Side-chain changes in a minibinder against CheW

The target, the chemotaxis protein CheW from Geobacter sp., poses a mixed chemical problem. Its site combines proline-rich loops, exposed strand backbone and a helix on which hydrophobic side chains lie beside an acidic one. A partner must cover the nonpolar surface without stranding the polar groups. All structures and outcomes described here are model predictions, and none comes from an experiment.

Target sequence: MSGEGARLIVFPVAGRSHALALQQAAEVLEGMPAHPVPGVPPFLDEAVNVHGRIVPVLDLAPFLGLGPRTAGGAIIVLDRQVAELALRGGGGVSILPADRVTGAAESDRPEIERYLLMARERVALLAVERLVGLVEEQLSNSMWRINGQDSDDRG

Starting binder, 94 residues: QKIEDLLEIYEEKNKGKLDKELLESLAKLFIRFIIRGEFISNDDVKEVMEELAELAKSNGNEEYVDKFKRFIAAITLDPDDFEKEFEKAIEKAK

Computed backbone of the complex, before any changes:
């Protein structure tokens, strides 16, 4: 009986529709205060307290290079088995059945699993686990003073 | 566990010198490990952030002392009590 009513969370990021599979999310928060995290890049400089757990919030617009820092919108908390991370797209969230998908196209972007055609628009399906890996990679690269000498000479 | 070992090494290596870039690198390390689920509890996260605040204080970096203390207050407070405890943390930072 699983698989019936497979669903996608659909949300805008800088005016472009994105999605992730509903089972990759634990919950959607609206109106939850997010708090500044010192010393980290702007795309990850907030955290929320989710039932006693501290969960960093990824601001998708700047992280994906689509727009400036967002100031609101729903926060999609990922399933803990995926990561202790939440996503912010800057807008609202819709939950739609996957049978609304009428086509798909391949993606050459590591953070996008594929592009979906849904009724009126093209929707970027996030490769959520790869997205998490990219976040970790950017954090690790910016910690090169901790991990040893990596030359990042912008000469 | 690996996080704690790495932090201990960095703290020992940099005891007498903590510039802004090292503090930021340590903060990024902690966020990365939170994302990976490598902290057992908020108490572990709080403890590490308290160590960063003390390192910032010993280095005379008052901006980061304030920032870390604000974050510690935010992550340890019930949302219902946040305004009261946040104000206390700000006053204590003065």
């Amino acid at each position: 009986m699983s698989g019936e009513g497979a669903r996608l969370i659909v949300f805008p990021v800088a005016g472009r529709s994105h999605a992730l599979a509903l089972q990759q999310a634990a919950e959607v928060l609206e109106g939850m205060p997010a708090h500044p995290v010192p010393g980290v890049p702007p795309f990850l400089d907030e955290a929320v307290n989710v039932h006693g757990r501290i969960v960093p919030v990824l601001d998708l617009a700047p992280f994906l290079g689509l727009g400036p820092r967002t100031a609101g919108g729903a926060i999609i908390v990922l399933d803990r088995q995926v990561a202790e991370l939440a996503l912010r797209g800057g807008g609202g969230v819709s939950i739609l059945p996957a049978d609304r998908v009428t086509g798909a196209a391949e993606s050459d972007r590591p953070e996008i699993e594929r592009y979906l055609l849904m009724a009126r628009e093209r929707v970027a399906l996030l490769a959520v686990e790869r997205l998490v890996g990219l976040v970790e990679e950017q954090l690790s690269n910016s910690m090169w003073r901790i991990n040893g000498q990596d030359s990042d000479d912008r000469g | 566990q690996k996080i704690e070992d790495l932090l201990e090494i960095y703290e020992e290596k940099n005891k007498g010198k903590l510039d802004k870039e090292l503090l930021e690198s340590l903060a990024k390390l902690f966020i990365r490990f939170i994302i990976r689920g490598e902290f057992i509890s908020n108490d572990d996260v709080k403890e590490v952030m308290e160590e960063l605040a003390e390192l910032a204080k010993s280095n005379g970096n008052e901006e980061y002392v304030d920032k870390f203390k604000r974050f510690i207050a935010a992550i340890t407070l019930d949302p219902d009590d946040f305004e009261k405890e946040f104000e206390k943390a700000i006053e204590k930072a003065k």

Mutations always refer to the binder. Each design is made from, and compared with, the best so far, called the baseline.

1. N42V and A74D together are predicted to boost binding and are kept. In helix 3, Val42 retains asparagine's packing against CheW Gly52 and Ile54, while hydrogen bonds to both backbones give way to a backbone-to-backbone bond with Gly52. In helix 4, Asp74 meets target His35 as alanine did. The binder shifts, bringing its Ile40 against target Ile54 and Glu84 and its Lys13 against Trp144. Valine plausibly suits the nonpolar Ile54, but neither mutation is tested alone.

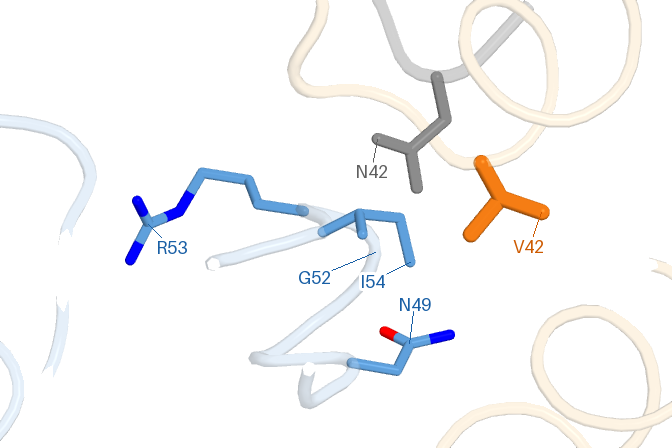
N42V beside target Asn49, Gly52, Arg53 and Ile54, with the old side chain gray, the new one orange and target residues blue. Here and below, any dashes link polar atoms that lie close in one sampled model; a bond that most other predictions lack is treated as absent in the text.

2. With K28N and D74L, predicted affinity falls, and the baseline stands. No reliable binding arrangement emerges. Lys28, in helix 2, had lain against CheW Val40, Pro41, Leu139, Ser142 and Met143, a span that asparagine is probably too short to cover. Replacing Asp74 beside target His35 may also contribute.

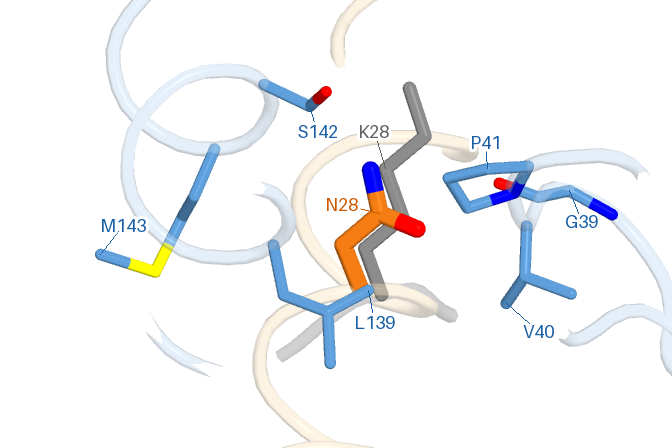
K28N with target Gly39, Val40, Pro41, Leu139, Ser142 and Met143.

3. I34P comes out behind in the prediction and is dropped. Ile34 rests on CheW Pro56, whereas the mutant cannot be placed with confidence. Proline lacks an amide hydrogen and may distort helix 2.

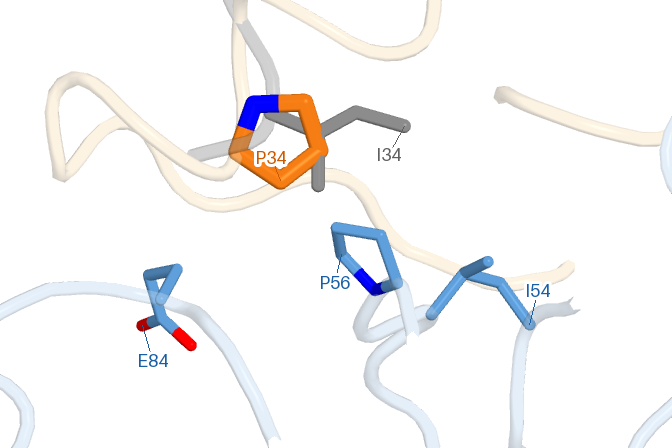
I34P with target Ile54, Pro56 and Glu84.

4. D78H weakens the modelled interaction and is not retained. The loop residue Asp78 hydrogen-bonds to CheW His35 and touches Asn49, while histidine finds no lasting partner. Binder Ile40 also loses its backbone bond to target Ile54 and its contact with Glu84. A carboxylate may be the better match for His35.

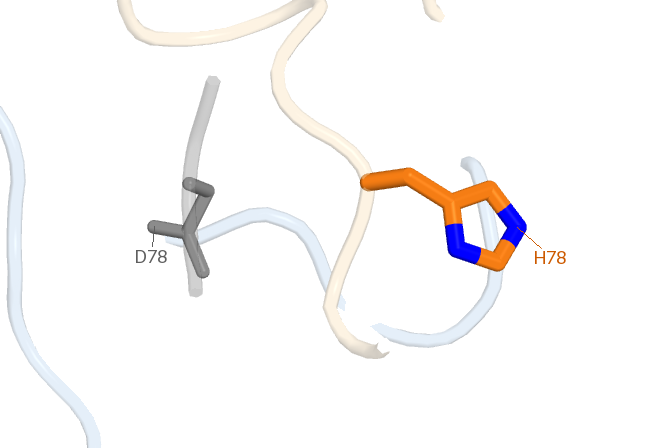
D78H, with the old binder laid onto the new pose and no target residue close enough to draw.

5. Predicted affinity rises with I40S, which becomes the baseline. Serine keeps this loop's backbone bond to CheW Ile54 and its contact with Glu84, but gives up packing on Arg53. A small polar group may sit more comfortably than isoleucine between these charged neighbors.

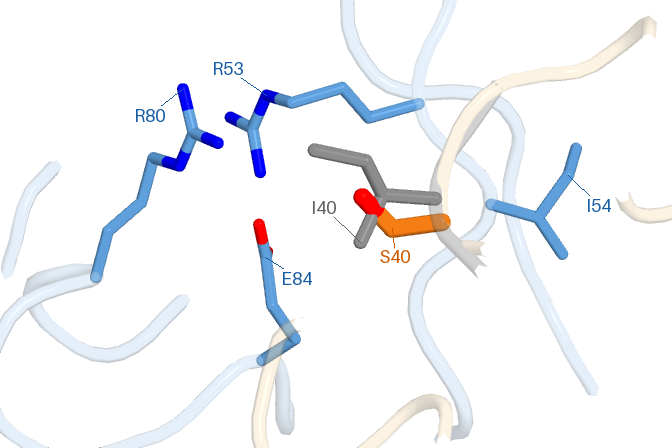
I40S with target Arg53, Ile54, Arg80 and Glu84.

6. D80W leaves predicted binding essentially unchanged and is set aside. Asp80, in helix 5, has no regular partner. Tryptophan reaches CheW His51, but this extra contact brings no evident benefit.

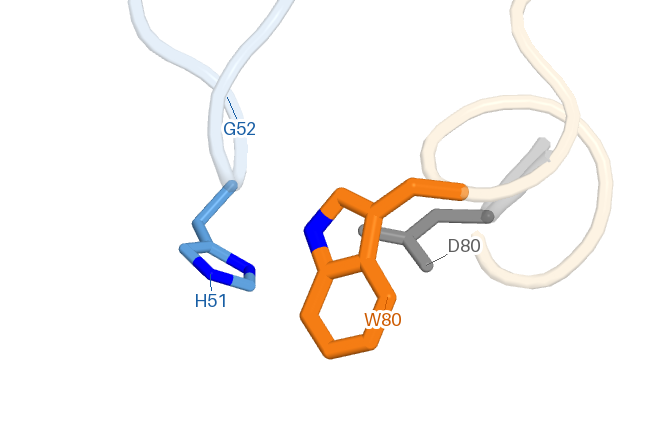
D80W with target His51 and Gly52.

7. R32M comes out ahead in the prediction and is adopted. In helix 2, arginine only grazes CheW Glu136, Leu139, Ser140 and Met143, whereas methionine settles against Glu136, Leu139 and Met143. Its flexible, nonpolar chain probably fits this largely hydrophobic helix face better. Binder Ile35 gains contact with target Pro56, while binder Ile9 and Lys13 leave Trp144.

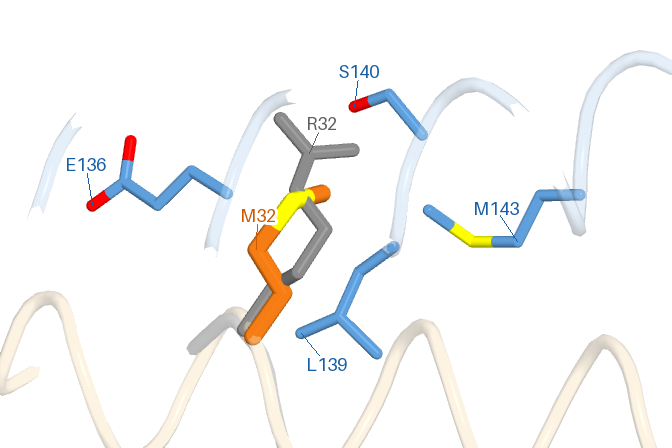
R32M with target Glu136, Leu139, Ser140 and Met143.

8. D19S makes no appreciable difference to the prediction, so Asp19 stays. Neither side chain at this loop position engages CheW consistently. Binder Ile35 loses its contact with target Pro56, at no apparent cost.

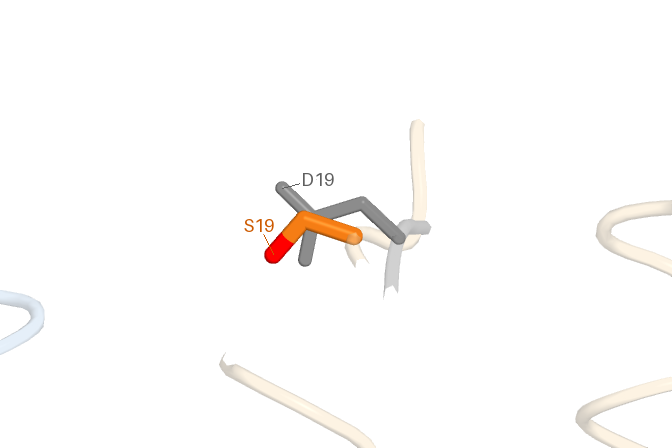
D19S, with no target residue close enough to draw.

9. The pair Y10F and R36V is predicted to diminish binding and is discarded. Position 10, in helix 1, has no stable target contact with either ring. In helix 2, Val36 still touches CheW Glu136 but cannot form arginine's salt bridge. That loss is the likelier cause, although an effect of Phe10 within the binder is not excluded.

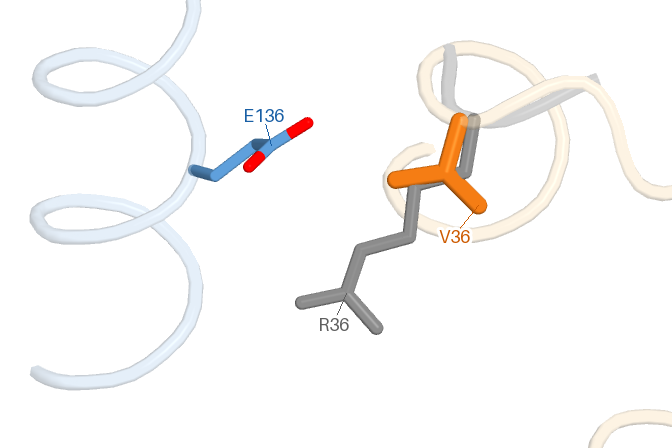
R36V with target Glu136.

10. With V42A and K67H, the modelled interaction gets much weaker, and neither is kept. Ala42 preserves the backbone bond to CheW Gly52 and contact with Ile54, but no longer packs on Gly52. In helix 4, His67 touches target Pro38 as lysine did. Binder Ile75 loses its backbone hydrogen bond to target Asn49. Alanine may underfill the strand site, though histidine could share responsibility.

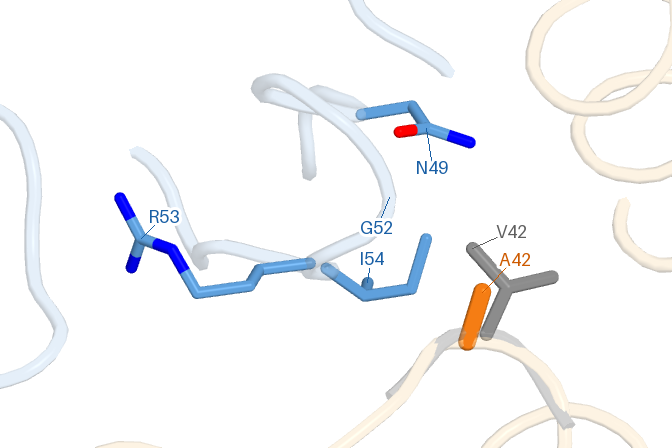
V42A with target Asn49, Gly52, Arg53 and Ile54.

11. Y64Q lowers predicted affinity, leaving the baseline in place. Tyr64, in helix 4, covers CheW Pro38 and Gly39, while glutamine merely brushes Pro38. Binder Ile35 also parts from target Pro56. A broad aromatic ring likely suits this proline-glycine surface better than a flexible amide.

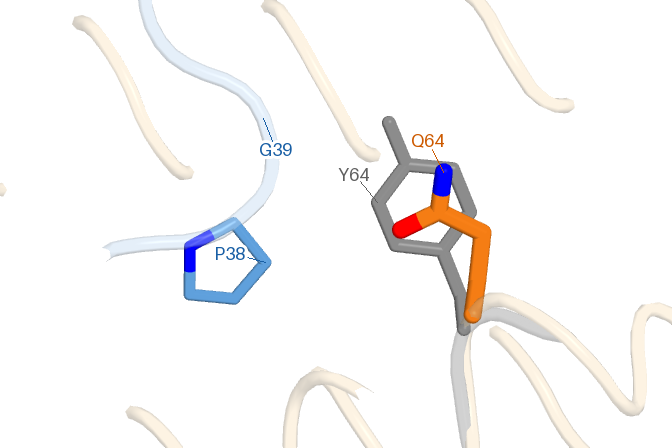
Y64Q with target Pro38 and Gly39.

12. The prediction holds level for K13R, which is not adopted. Lys13, in helix 1, hydrogen-bonds to CheW Gln149 and forms a salt bridge with Asp152, whereas arginine only skims Asn147. These polar links near the target's C-terminus therefore appear dispensable.

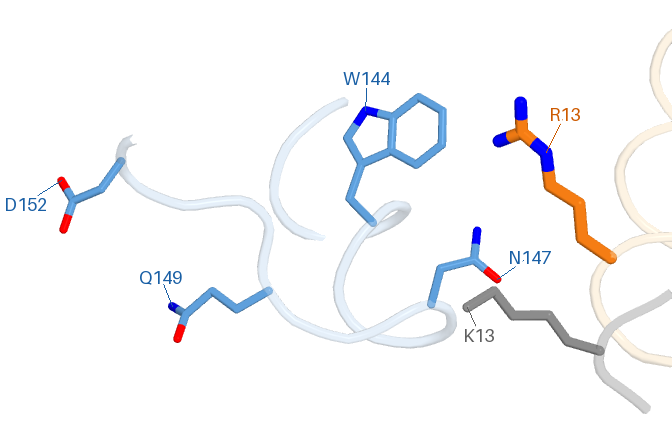
K13R with target Trp144, Asn147, Gln149 and Asp152.

13. I35W with P79Y comes out far behind in the prediction and is dropped. In helix 2, Ile35 packs on CheW Pro56 and Leu85 and shares a backbone bond with Glu84. Tryptophan keeps only Leu85 and reaches Val132, Val135 and Glu136 instead. In helix 5, position 79 trades a faint contact with target Met32 for one with Asn49. Binder Lys28 and Asp78 gain contact with target Gly39 and His35, respectively, but binder Tyr64 leaves Gly39 and Phe71 leaves Pro38. The bulky indole may unseat the binder, though its effect is not isolated.

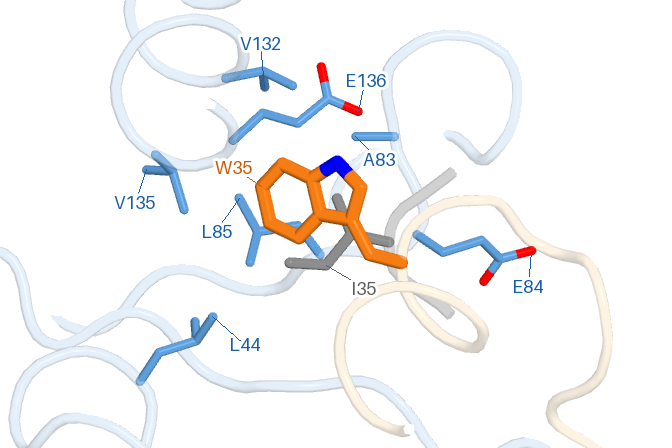
I35W with target Leu44, Ala83, Glu84, Leu85, Val132, Val135 and Glu136.

14. Predicted affinity falls steeply with F71K and D78E, and both are discarded. The model gives no dependable complex. Phe71, in helix 4, had packed against CheW His35, Pro36, Val37, Pro38 and Ala47, and Asp78 against Asn49. Putting a charge into the ring's mostly nonpolar seat is the probable main cost, but Glu78 may add to it.

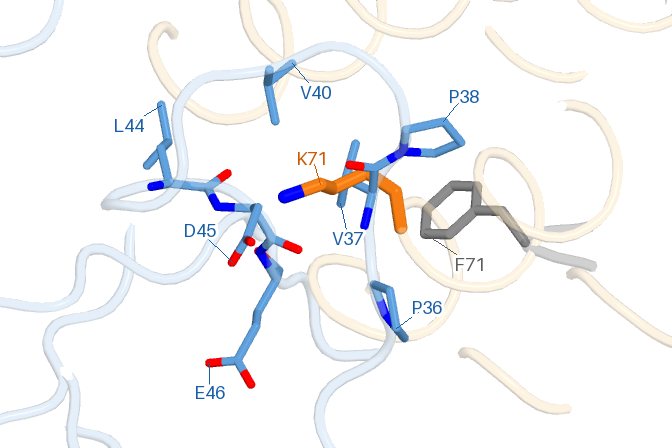
F71K, laid onto the earlier design's pose, with target Pro36, Val37, Pro38, Val40 and Leu44.

15. E24F and K67G are predicted to diminish binding greatly and are not carried forward. In helix 2, Phe24 contacts CheW Gly39 just as glutamate did, while Gly67 all but loses lysine's contact with Pro38. Binder Tyr64 and Phe71 withdraw from target Gly39 and Pro38, respectively. Glycine may loosen helix 4, or the new ring may crowd the target loop.

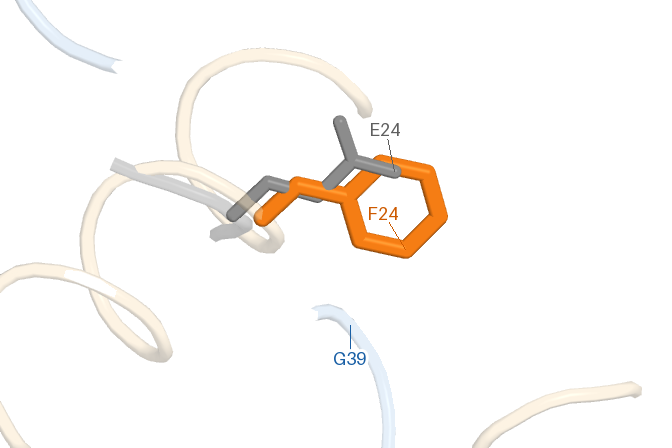
E24F with target Gly39.

16. The modelled interaction gets stronger with L22D and S41E, which enter the baseline. Asp22, in helix 2, lightly touches CheW Trp144, where leucine had no persistent contact. The loop residue Glu41 grazes target Gly52, as serine did, and now also Arg53. Binder Lys28 gains a hydrogen bond to the backbone of target Ser142, and binder Met32 and Ser40 pick up packing on Ser140 and Glu84, respectively. Attraction to Arg53 could help, but no salt bridge appears, and the credit cannot be divided.

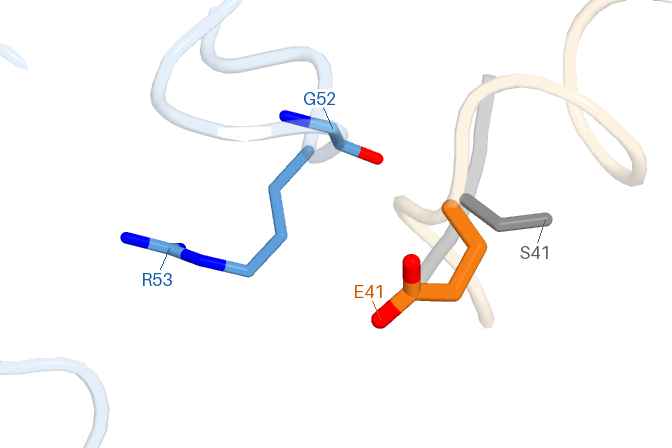
S41E with target Gly52 and Arg53.

17. Y64V sharply reduces predicted affinity, so tyrosine remains. Valine holds neither CheW Pro38 nor Gly39, and binder Lys67 loses Pro38 as well. As with glutamine, the replacement seems unable to supply the ring's reach and flat surface.

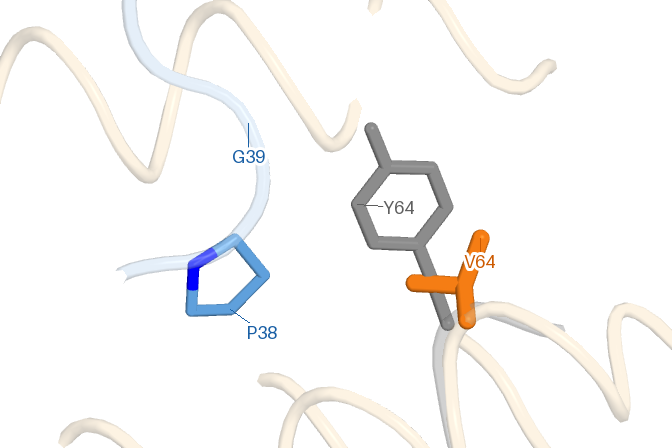
Y64V with target Pro38 and Gly39.

18. L23I has no clear effect on predicted binding, and the baseline is unchanged. Neither isomer at this helix 2 position makes sustained contact with CheW.

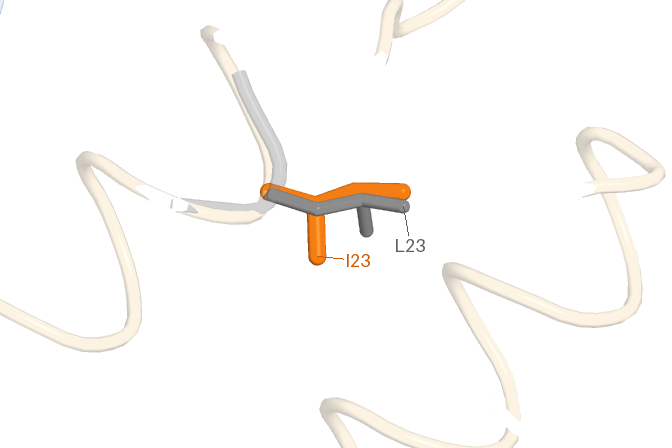
L23I, with no target residue close enough to draw.

The best binder overall is design 16, carrying L22D, R32M, I40S, S41E, N42V and A74D. It comes out far ahead of the start in the prediction, with a confidently modelled interface.

Final sequence: QKIEDLLEIYEEKNKGKLDKEDLESLAKLFIMFIIRGEFSEVDDVKEVMEELAELAKSNGNEEYVDKFKRFIADITLDPDDFEKEFEKAIEKAK

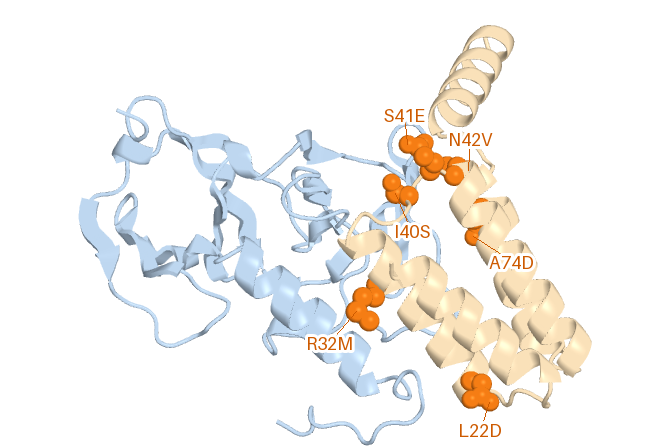
The final complex, with the target pale blue, the binder pale orange and side chains that differ from the start as orange spheres.

Against CheW, the predictions favor close coverage of the target loop from His35 to Pro41, with aromatic rings at binder positions 64 and 71 and long side chains at 28 and 67. Binder helix 2 does well with methionine at 32 against target Leu139 and Met143, arginine at 36 opposite Glu136, and aliphatic residues at 31, 34 and 35 around Pro56 and Leu85. Along the target's Gly52 to Ile54 stretch, the favored arrangement is backbone pairing, with a small polar residue at binder position 40 and valine at 42. Aspartate is preferred to histidine at 78, and acidic residues at 22, 41 and 74 belong to improved designs. Support for 22, 28, 35, 36, 41, 42, 67, 71 and 74 comes from paired mutations, and position 31 is untested.

The predictions disfavor proline at binder position 34 and loss of the ring at 64. Less directly, they argue against charge at 71, bulk at 35, shorter side chains at 28, 36 or 42, and glycine at 67. The substitutions tried at 13, 19, 23 and 80 offer no predicted gain.